# Substitutions in a minibinder against AP complex subunit sigma

The target was AP complex subunit sigma: MIHFILLQNRVGKTRLAKFYIPVDDAGQAQIKRQVHVIVNTRDTRATNFVSYESIKLVYRRYAGLFFILGIDQEDNDLMYVELIHLLVEVLDMFFKDVCELDLIFNFHKVFMIIDEMIMGGEIQEVSRPVILNRLQELEISSK

The starting binder had this sequence: PKTIEEQMREIEARLDAMDIEEVRAALIEANDINLLIHEPKSPQGRRLWALARRLSDKLERLEREQ

Predicted complex (target, then binder):
Amino acid sequence: MIHFILLQNRVGKTRLAKFYIPVDDAGQAQIKRQVHVIVNTRDTRATNFVSYESIKLVYRRYAGLFFILGIDQEDNDLMYVELIHLLVEVLDMFFKDVCELDLIFNFHKVFMIIDEMIMGGEIQEVSRPVILNRLQELEISSK
Amino acid sequence: PKTIEEQMREIEARLDAMDIEEVRAALIEANDINLLIHEPKSPQGRRLWALARRLSDKLERLEREQ
């Protein structure tokens, strides 16, 4: 199960956060601070996953951002590394070289993309053509 | 201190008259407000997302006009 997804910049400012488990405001703030320290201090040669309290973090650096998932200890790390790669690819296709400003100025669209891939903390869709087609349909129906 | 609802109302009131820099600043504010909302499907969350969509559409239009 995915506990949360965070998109943070290099200085620790969170640009997107979604929690799939109940966490109060103080807990969310603590997670955002602690996760930033952990992923930003790791050697670039280290693996893209690390233990954090009772869970694991799986993350990727891309376009000046950290894409971070908090997952159960028993989950397959590789599956969630591939999920982050897919999210980055979809964002790049949708925004054409995604950057931090795209996340700020279009955060509602970024959430729509995440919601096509993840439902209730579980992976729902992993096909790029299916995701993009569903996003096109949602854009048309919401206009 | 201003509530989330007051912040959204102030943005909504100014939206039609905003220039490109004001729209960018408003989107930064909306992004920050979104991080404070626990329930995106709540009425408050839906109102914020609708406002963000309006701001984003206006930004896209203003960028084309430059």

All structures and binding outcomes below were computed, not measured.

## 1. R24L, L27V and D32N

The first design altered the binder's second helix, where R24 and L27 lay against target F105 and D32 formed a salt bridge with target K13. The result was a large predicted loss, with no reliable binding pose, so the starting binder remained the parent. Shorter side chains near F105 or the missing charge could each have contributed.

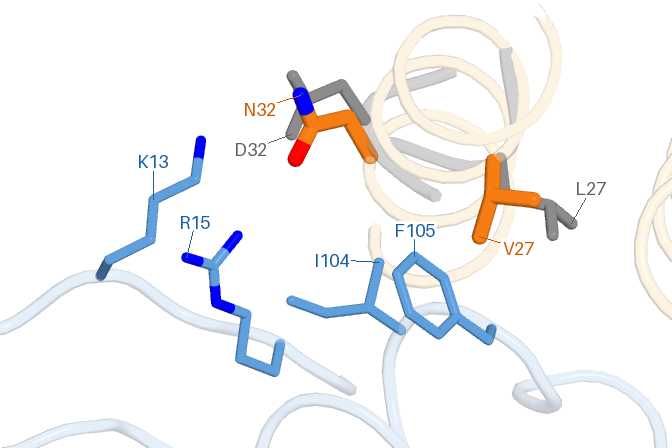
D32N and L27V overlaid on the parent's pose near target K13, R15, I104 and F105, with old side chains gray, new ones orange and target residues blue. The close-ups each come from a single predicted structure, whose polar contacts are dashed; the text counts only contacts that most of the models share.

## 2. A30L, N31W and S56Q

Binder A30 touched target F107, while N31 hydrogen-bonded to the backbone of target R15 and rested against I104 and F107. In the third helix, S56 hydrogen-bonded to the target's F105 backbone. This design was predicted to bind much worse and had no dependable pose. Every substitution added bulk, so crowding was plausible, though its source was unclear.

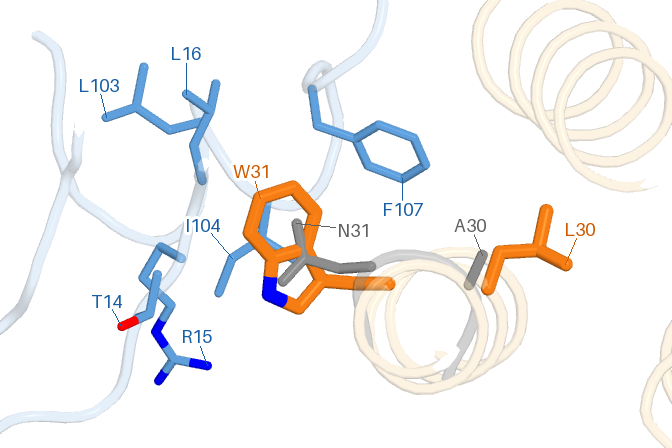
N31W and A30L near target R15, I104 and F107.

## 3. L35K

Binder L35, in the second helix, packed against target T14 and L16. Lysine there was expected to reduce affinity sharply, and the binder could not be placed with confidence. A positive charge probably suited neither this nonpolar contact nor the nearby basic target residues, such as R15.

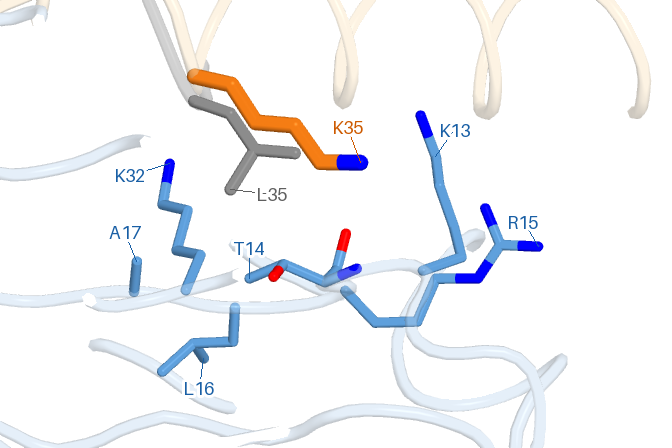
L35K overlaid on the parent's pose near target T14, R15, L16 and K32.

## 4. A30S, D32E and A52G

Binder A30 and A52 met target F107 from the second and third helices, and D32 paired with target K13. Predicted affinity was lower after these substitutions. S30 still touched F107, E32 reached both K13 and R15, and binder N34 picked up target F111, but G52 only grazed F107 and H108. Poorer packing around F107 may have outweighed the added pairing, although no substitution was tested separately.

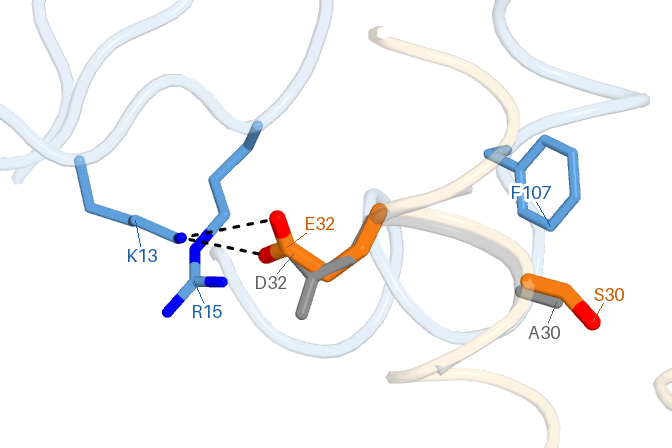
D32E and A30S near target K13, R15 and F107.

## 5. N31W, L35V and A50R

In the parent, N31 contacted target R15, I104 and F107, L35 contacted T14 and L16, and A50 in the third helix had no lasting partner. The combination was predicted to weaken binding greatly, and no convincing complex emerged. Tryptophan at 31, shared with design 2, was a suspect, but had not been isolated.

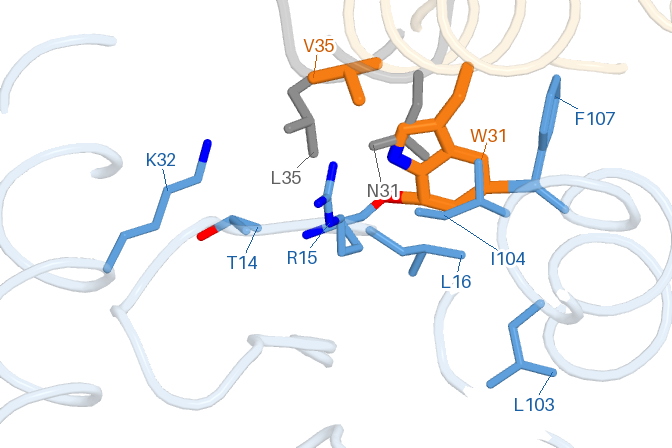
N31W and L35V near target T14, R15, L16 and F107.

## 6. A52Y

Binder A52 presented just a methyl group to target F107. Replacing it with tyrosine brought a large predicted loss and left the pose uncertain. The helix probably passed too close to the target to admit a ring.

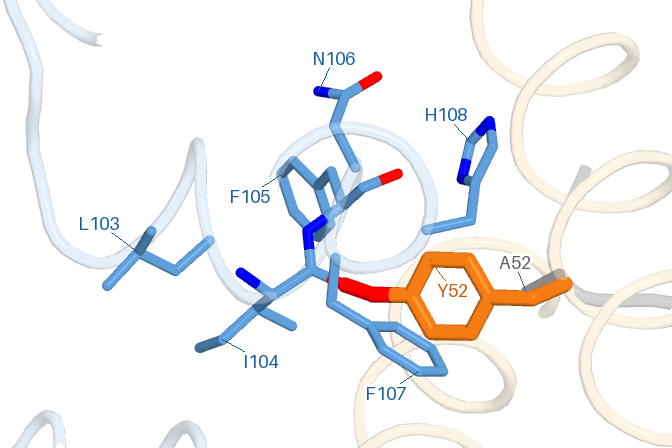
A52Y near target N106, F107 and H108.

## 7. I28M, L35F and W49S

This design exchanged hydrophobic binder residues: I28 against target I104, L35 against T14 and L16, and W49, in the third helix, against H108 and F111. Predicted affinity was far lower, with no trustworthy pose. Added bulk at 35 and lost nonpolar surface at 49 were both possible causes.

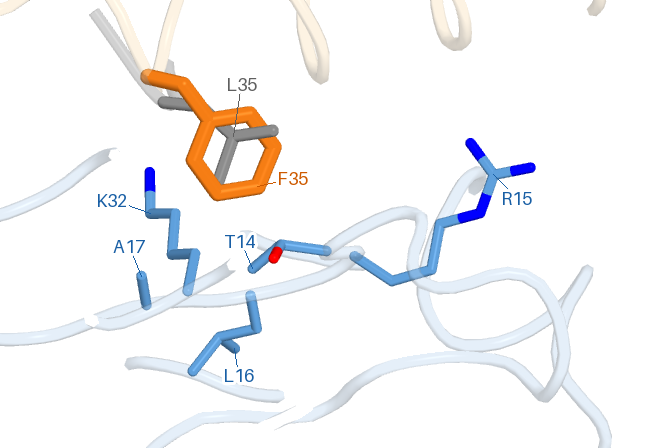
L35F near target T14, R15 and L16.

## 8. N31Y

Binder N31 combined its hydrogen bond to the target's R15 backbone with packing against I104 and F107. With tyrosine, the design was predicted to bind worse. Y31 kept those interactions and also leaned on R15, and binder I28 reached target F105. However, binder D32 lost its salt bridge to K13, and L35 came away from T14 and L16. The ring apparently fitted at its neighbors' expense.

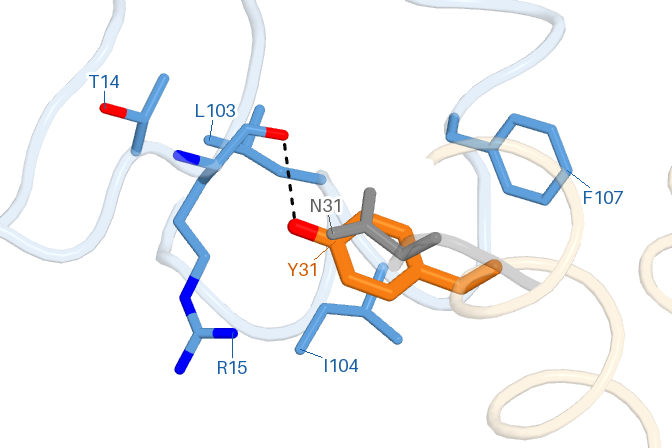
N31Y near target R15, I104 and F107.

## 9. A52Q

Glutamine replaced binder A52, the small residue facing target F107. This was predicted to weaken binding severely, and no clear pose was found. Since a flexible polar chain had fared like the tyrosine ring, size seemed the likely problem.

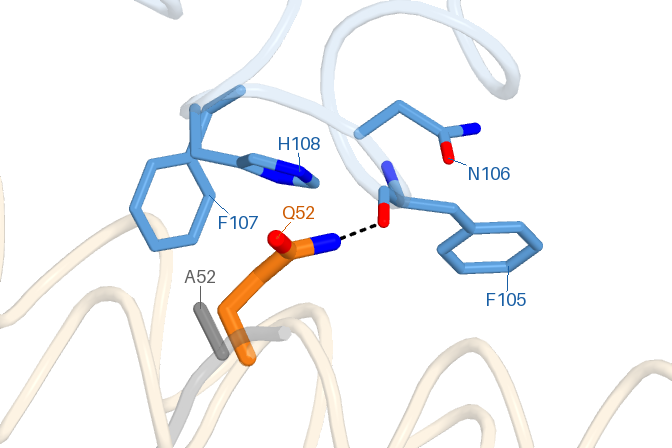
A52Q near target N106, F107 and H108.

## 10. S56A

The hydroxyl of binder S56 hydrogen-bonded to the backbone of target F105. Removing it gave a predicted loss. A56 made only glancing contact with F105, N106 and H108, suggesting that the value of serine lay in its hydrogen bond as well as its small size.

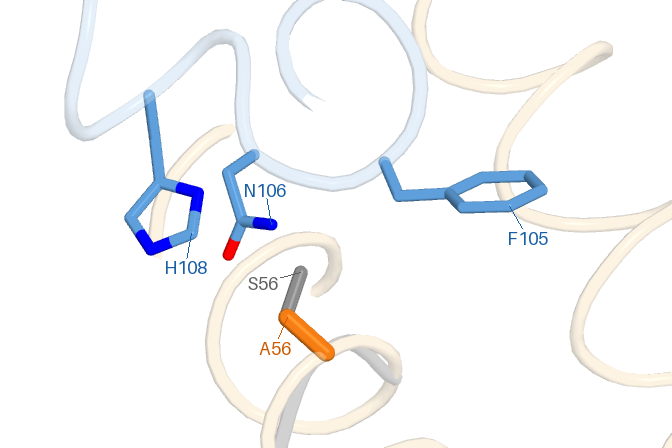
S56A near target F105, N106 and H108.

## 11. I28F

Binder I28, in the second helix, rested on target I104. Phenylalanine there was expected to enhance affinity, and this design became the parent. F28 retained I104 and extended to L101 and F105. The broad ring probably covered more of this hydrophobic patch than isoleucine could.

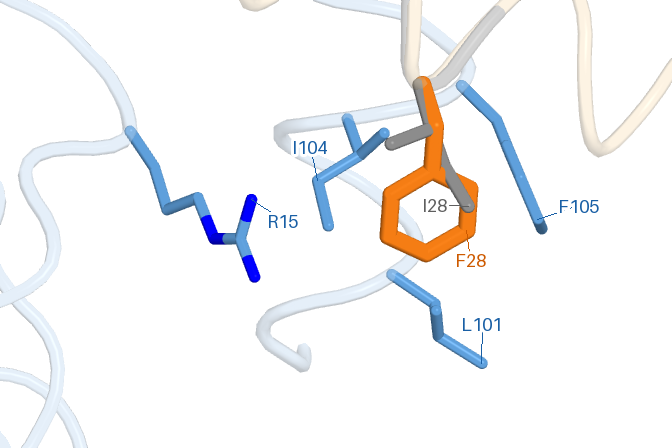
I28F near target L101, I104 and F105.

## 12. N31V

Valine replaced binder N31, which still bonded to the target's R15 backbone and touched I104 and F107. Predicted affinity was lower than the parent's. V31 packed against R15, I104 and F107 but made no hydrogen bond. Taken with N31Y, this suggested that the site favored a side chain both compact and able to bond to the backbone.

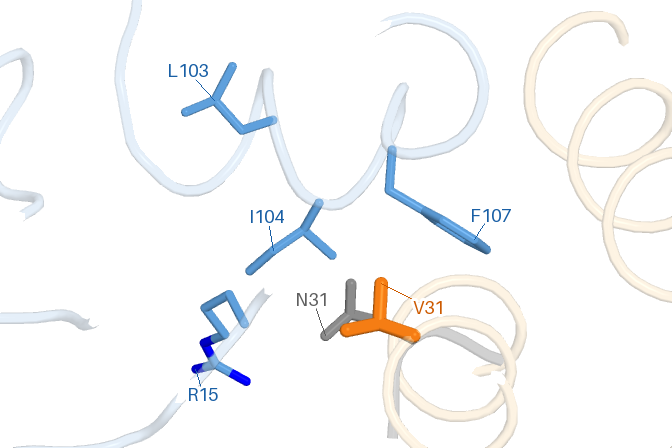
N31V near target R15, I104 and F107.

## 13. F28E, N31F and N34D

Along the binder's second helix, F28 covered target L101, I104 and F105, N31 lay between R15, I104 and F107, and N34 touched F107. Changing them together produced a large predicted loss and no credible pose. Charges against nonpolar surface and a bulky ring at 31 could all have been unfavorable.

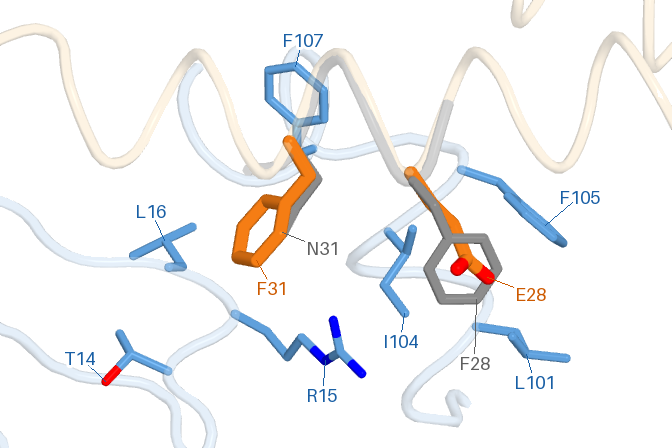
N31F and F28E overlaid on the parent's pose near target R15, L101, I104, F105 and F107.

## 14. R24L, A30S and W49M

Binder R24, A30 and W49 packed against target F105, F107 and F111, respectively. The design was predicted to bind far worse, and its placement was unresolved. R24L and A30S had each appeared in an earlier predicted loss, but always with other substitutions, so the cause stayed open.

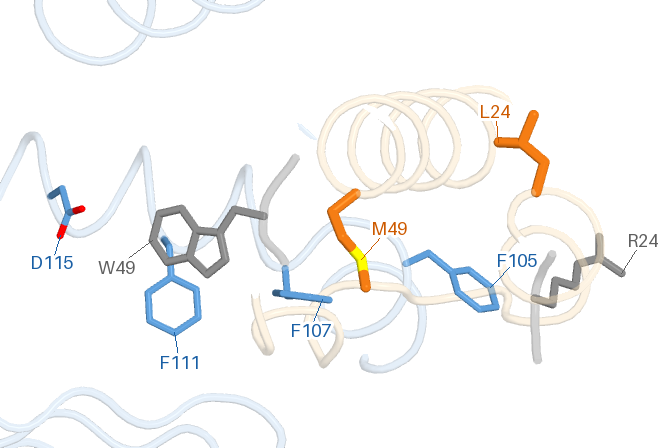
W49M and R24L overlaid on the parent's pose near target F105, F107 and F111.

## 15. L27F

Binder L27 lay against target F105, next to F28 in the sequence. Phenylalanine at 27 was expected to reduce affinity greatly, and no reliable complex was obtained. Unlike its neighbor, this position apparently lacked room for a ring, however well two aromatic side chains might pair in principle.

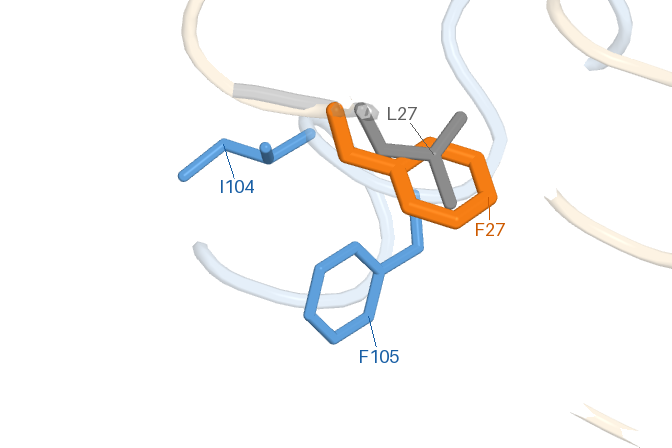
L27F near target I104 and F105.

## 16. L35V, K41D and W49L

Binder L35 touched target T14 and L16, W49 touched F111, and K41, in the loop between the second and third helices, had no persistent contact. The outcome was a large predicted gain, and all these substitutions passed into the new parent.

V35 packed against target T14 and R15, and its backbone hydrogen-bonded to target K32. D41 formed a salt bridge with K18, despite sitting near the like-charged D115, and L49 contacted F107, H108 and F111. Binder D32 also gained target R15, while binder N34 and P40 gained F111. Smaller side chains and the reversed charge may have let the binder settle closer, but their shares could not be separated. L35V had also been in design 5, showing how little a combined loss says about any one substitution.

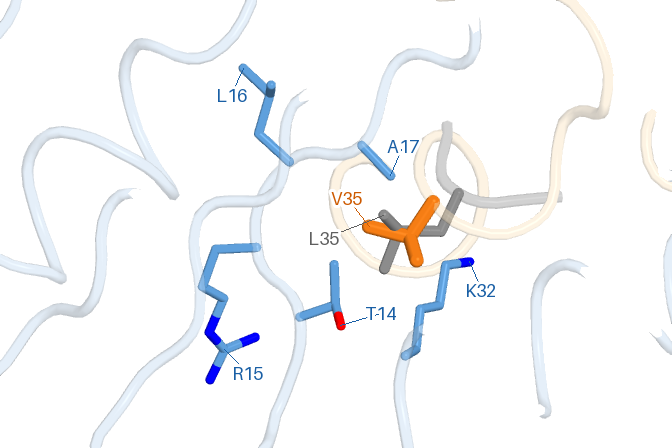
L35V near target T14, R15, L16 and K32.

## 17. L27Y, P40F and A52S

Binder L27 met target F105, the loop residue P40 met F111, and A52 met F107. Predicted affinity was much lower, and the pose became uncertain. This agreed with the earlier results for a ring at 27 and for enlarging 52, although losing proline could also have altered the loop.

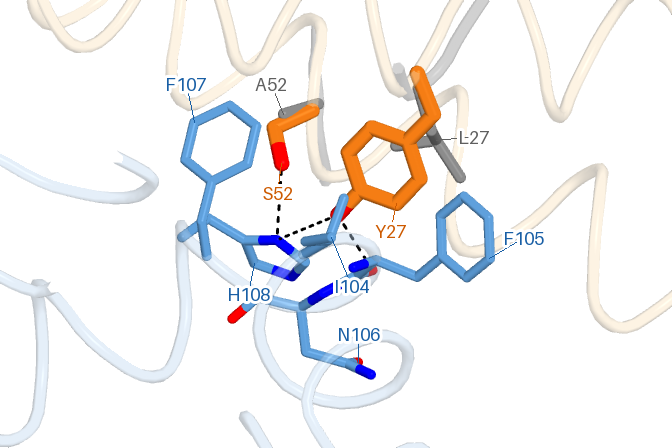
L27Y and A52S near target F105 and F107.

## 18. H38R, L48A and A52G

In the binder's loop, H38 hydrogen-bonded to target D25, Q28 and the V23 backbone, and touched D24. In the third helix, L48 no longer had a consistent contact, while A52 faced target F107. These substitutions were predicted to strengthen binding, and the design became the parent.

R38 formed a salt bridge with target D25, and its backbone hydrogen-bonded to target Q28. A48 and G52 only brushed F107, with G52 also grazing H108. The new charge pair was a plausible contributor, though not isolated. Because A52G had also been part of the predicted loss in design 4, its own effect remained unknown.

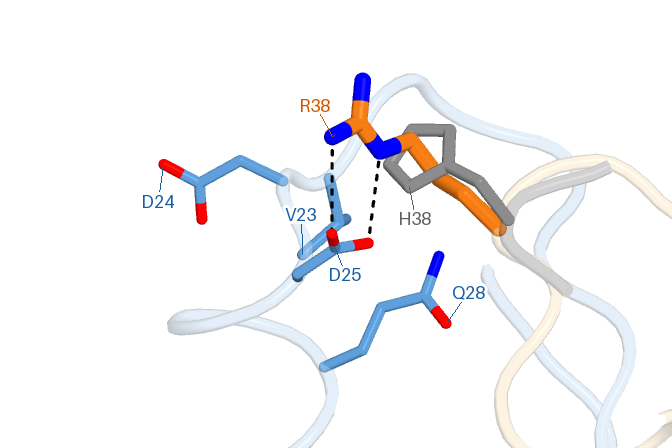
H38R near target V23, D24, D25 and Q28.

## 19. E60L

Binder E60, in the third helix, formed a salt bridge with target K109. Leucine left predicted affinity essentially unchanged, and the parent was kept. L60 found no regular partner, so the salt bridge apparently added little, as is common for pairs exposed to water.

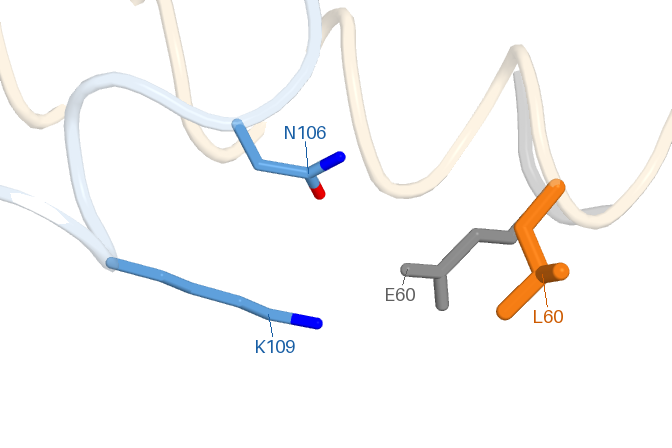
E60L near target N106 and K109.

## What the predictions favored

Design 18 was the best overall, carrying I28F, L35V, H38R, K41D, L48A, W49L and A52G. It had a confidently modelled interface and was predicted to bind far better than the starting binder.

Its sequence was: PKTIEEQMREIEARLDAMDIEEVRAALFEANDINVLIREPDSPQGRRALALGRRLSDKLERLEREQ

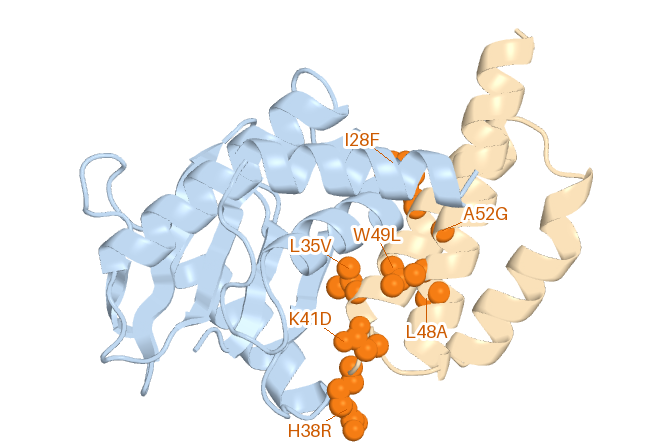
The whole final complex, with the target pale blue, the binder pale orange and side chains differing from the start as orange spheres.

The predictions favored close-fitting cover of the target's hydrophobic surface at L101, I104, F105, F107 and F111. On the binder, that meant phenylalanine at 28, leucine at 27 and a very small residue at 52. Valine at 35 and leucine at 49 suited the best design, though they were supported only as part of a combination.

The target's backbone called for compact hydrogen-bonding partners: binder N31 for R15 and binder S56 for F105. Around these, the best design matched charges, with binder D32 facing target K13 and R15, D41 facing K18, and R38 facing D25. None of those pairs was tested alone, and the pair between binder E60 and target K109 appeared dispensable.

The predictions argued against rings at binder positions 27 and 31, large side chains at 52, lysine at 35, and nonpolar replacements that removed the hydrogen bonds at 31 or 56.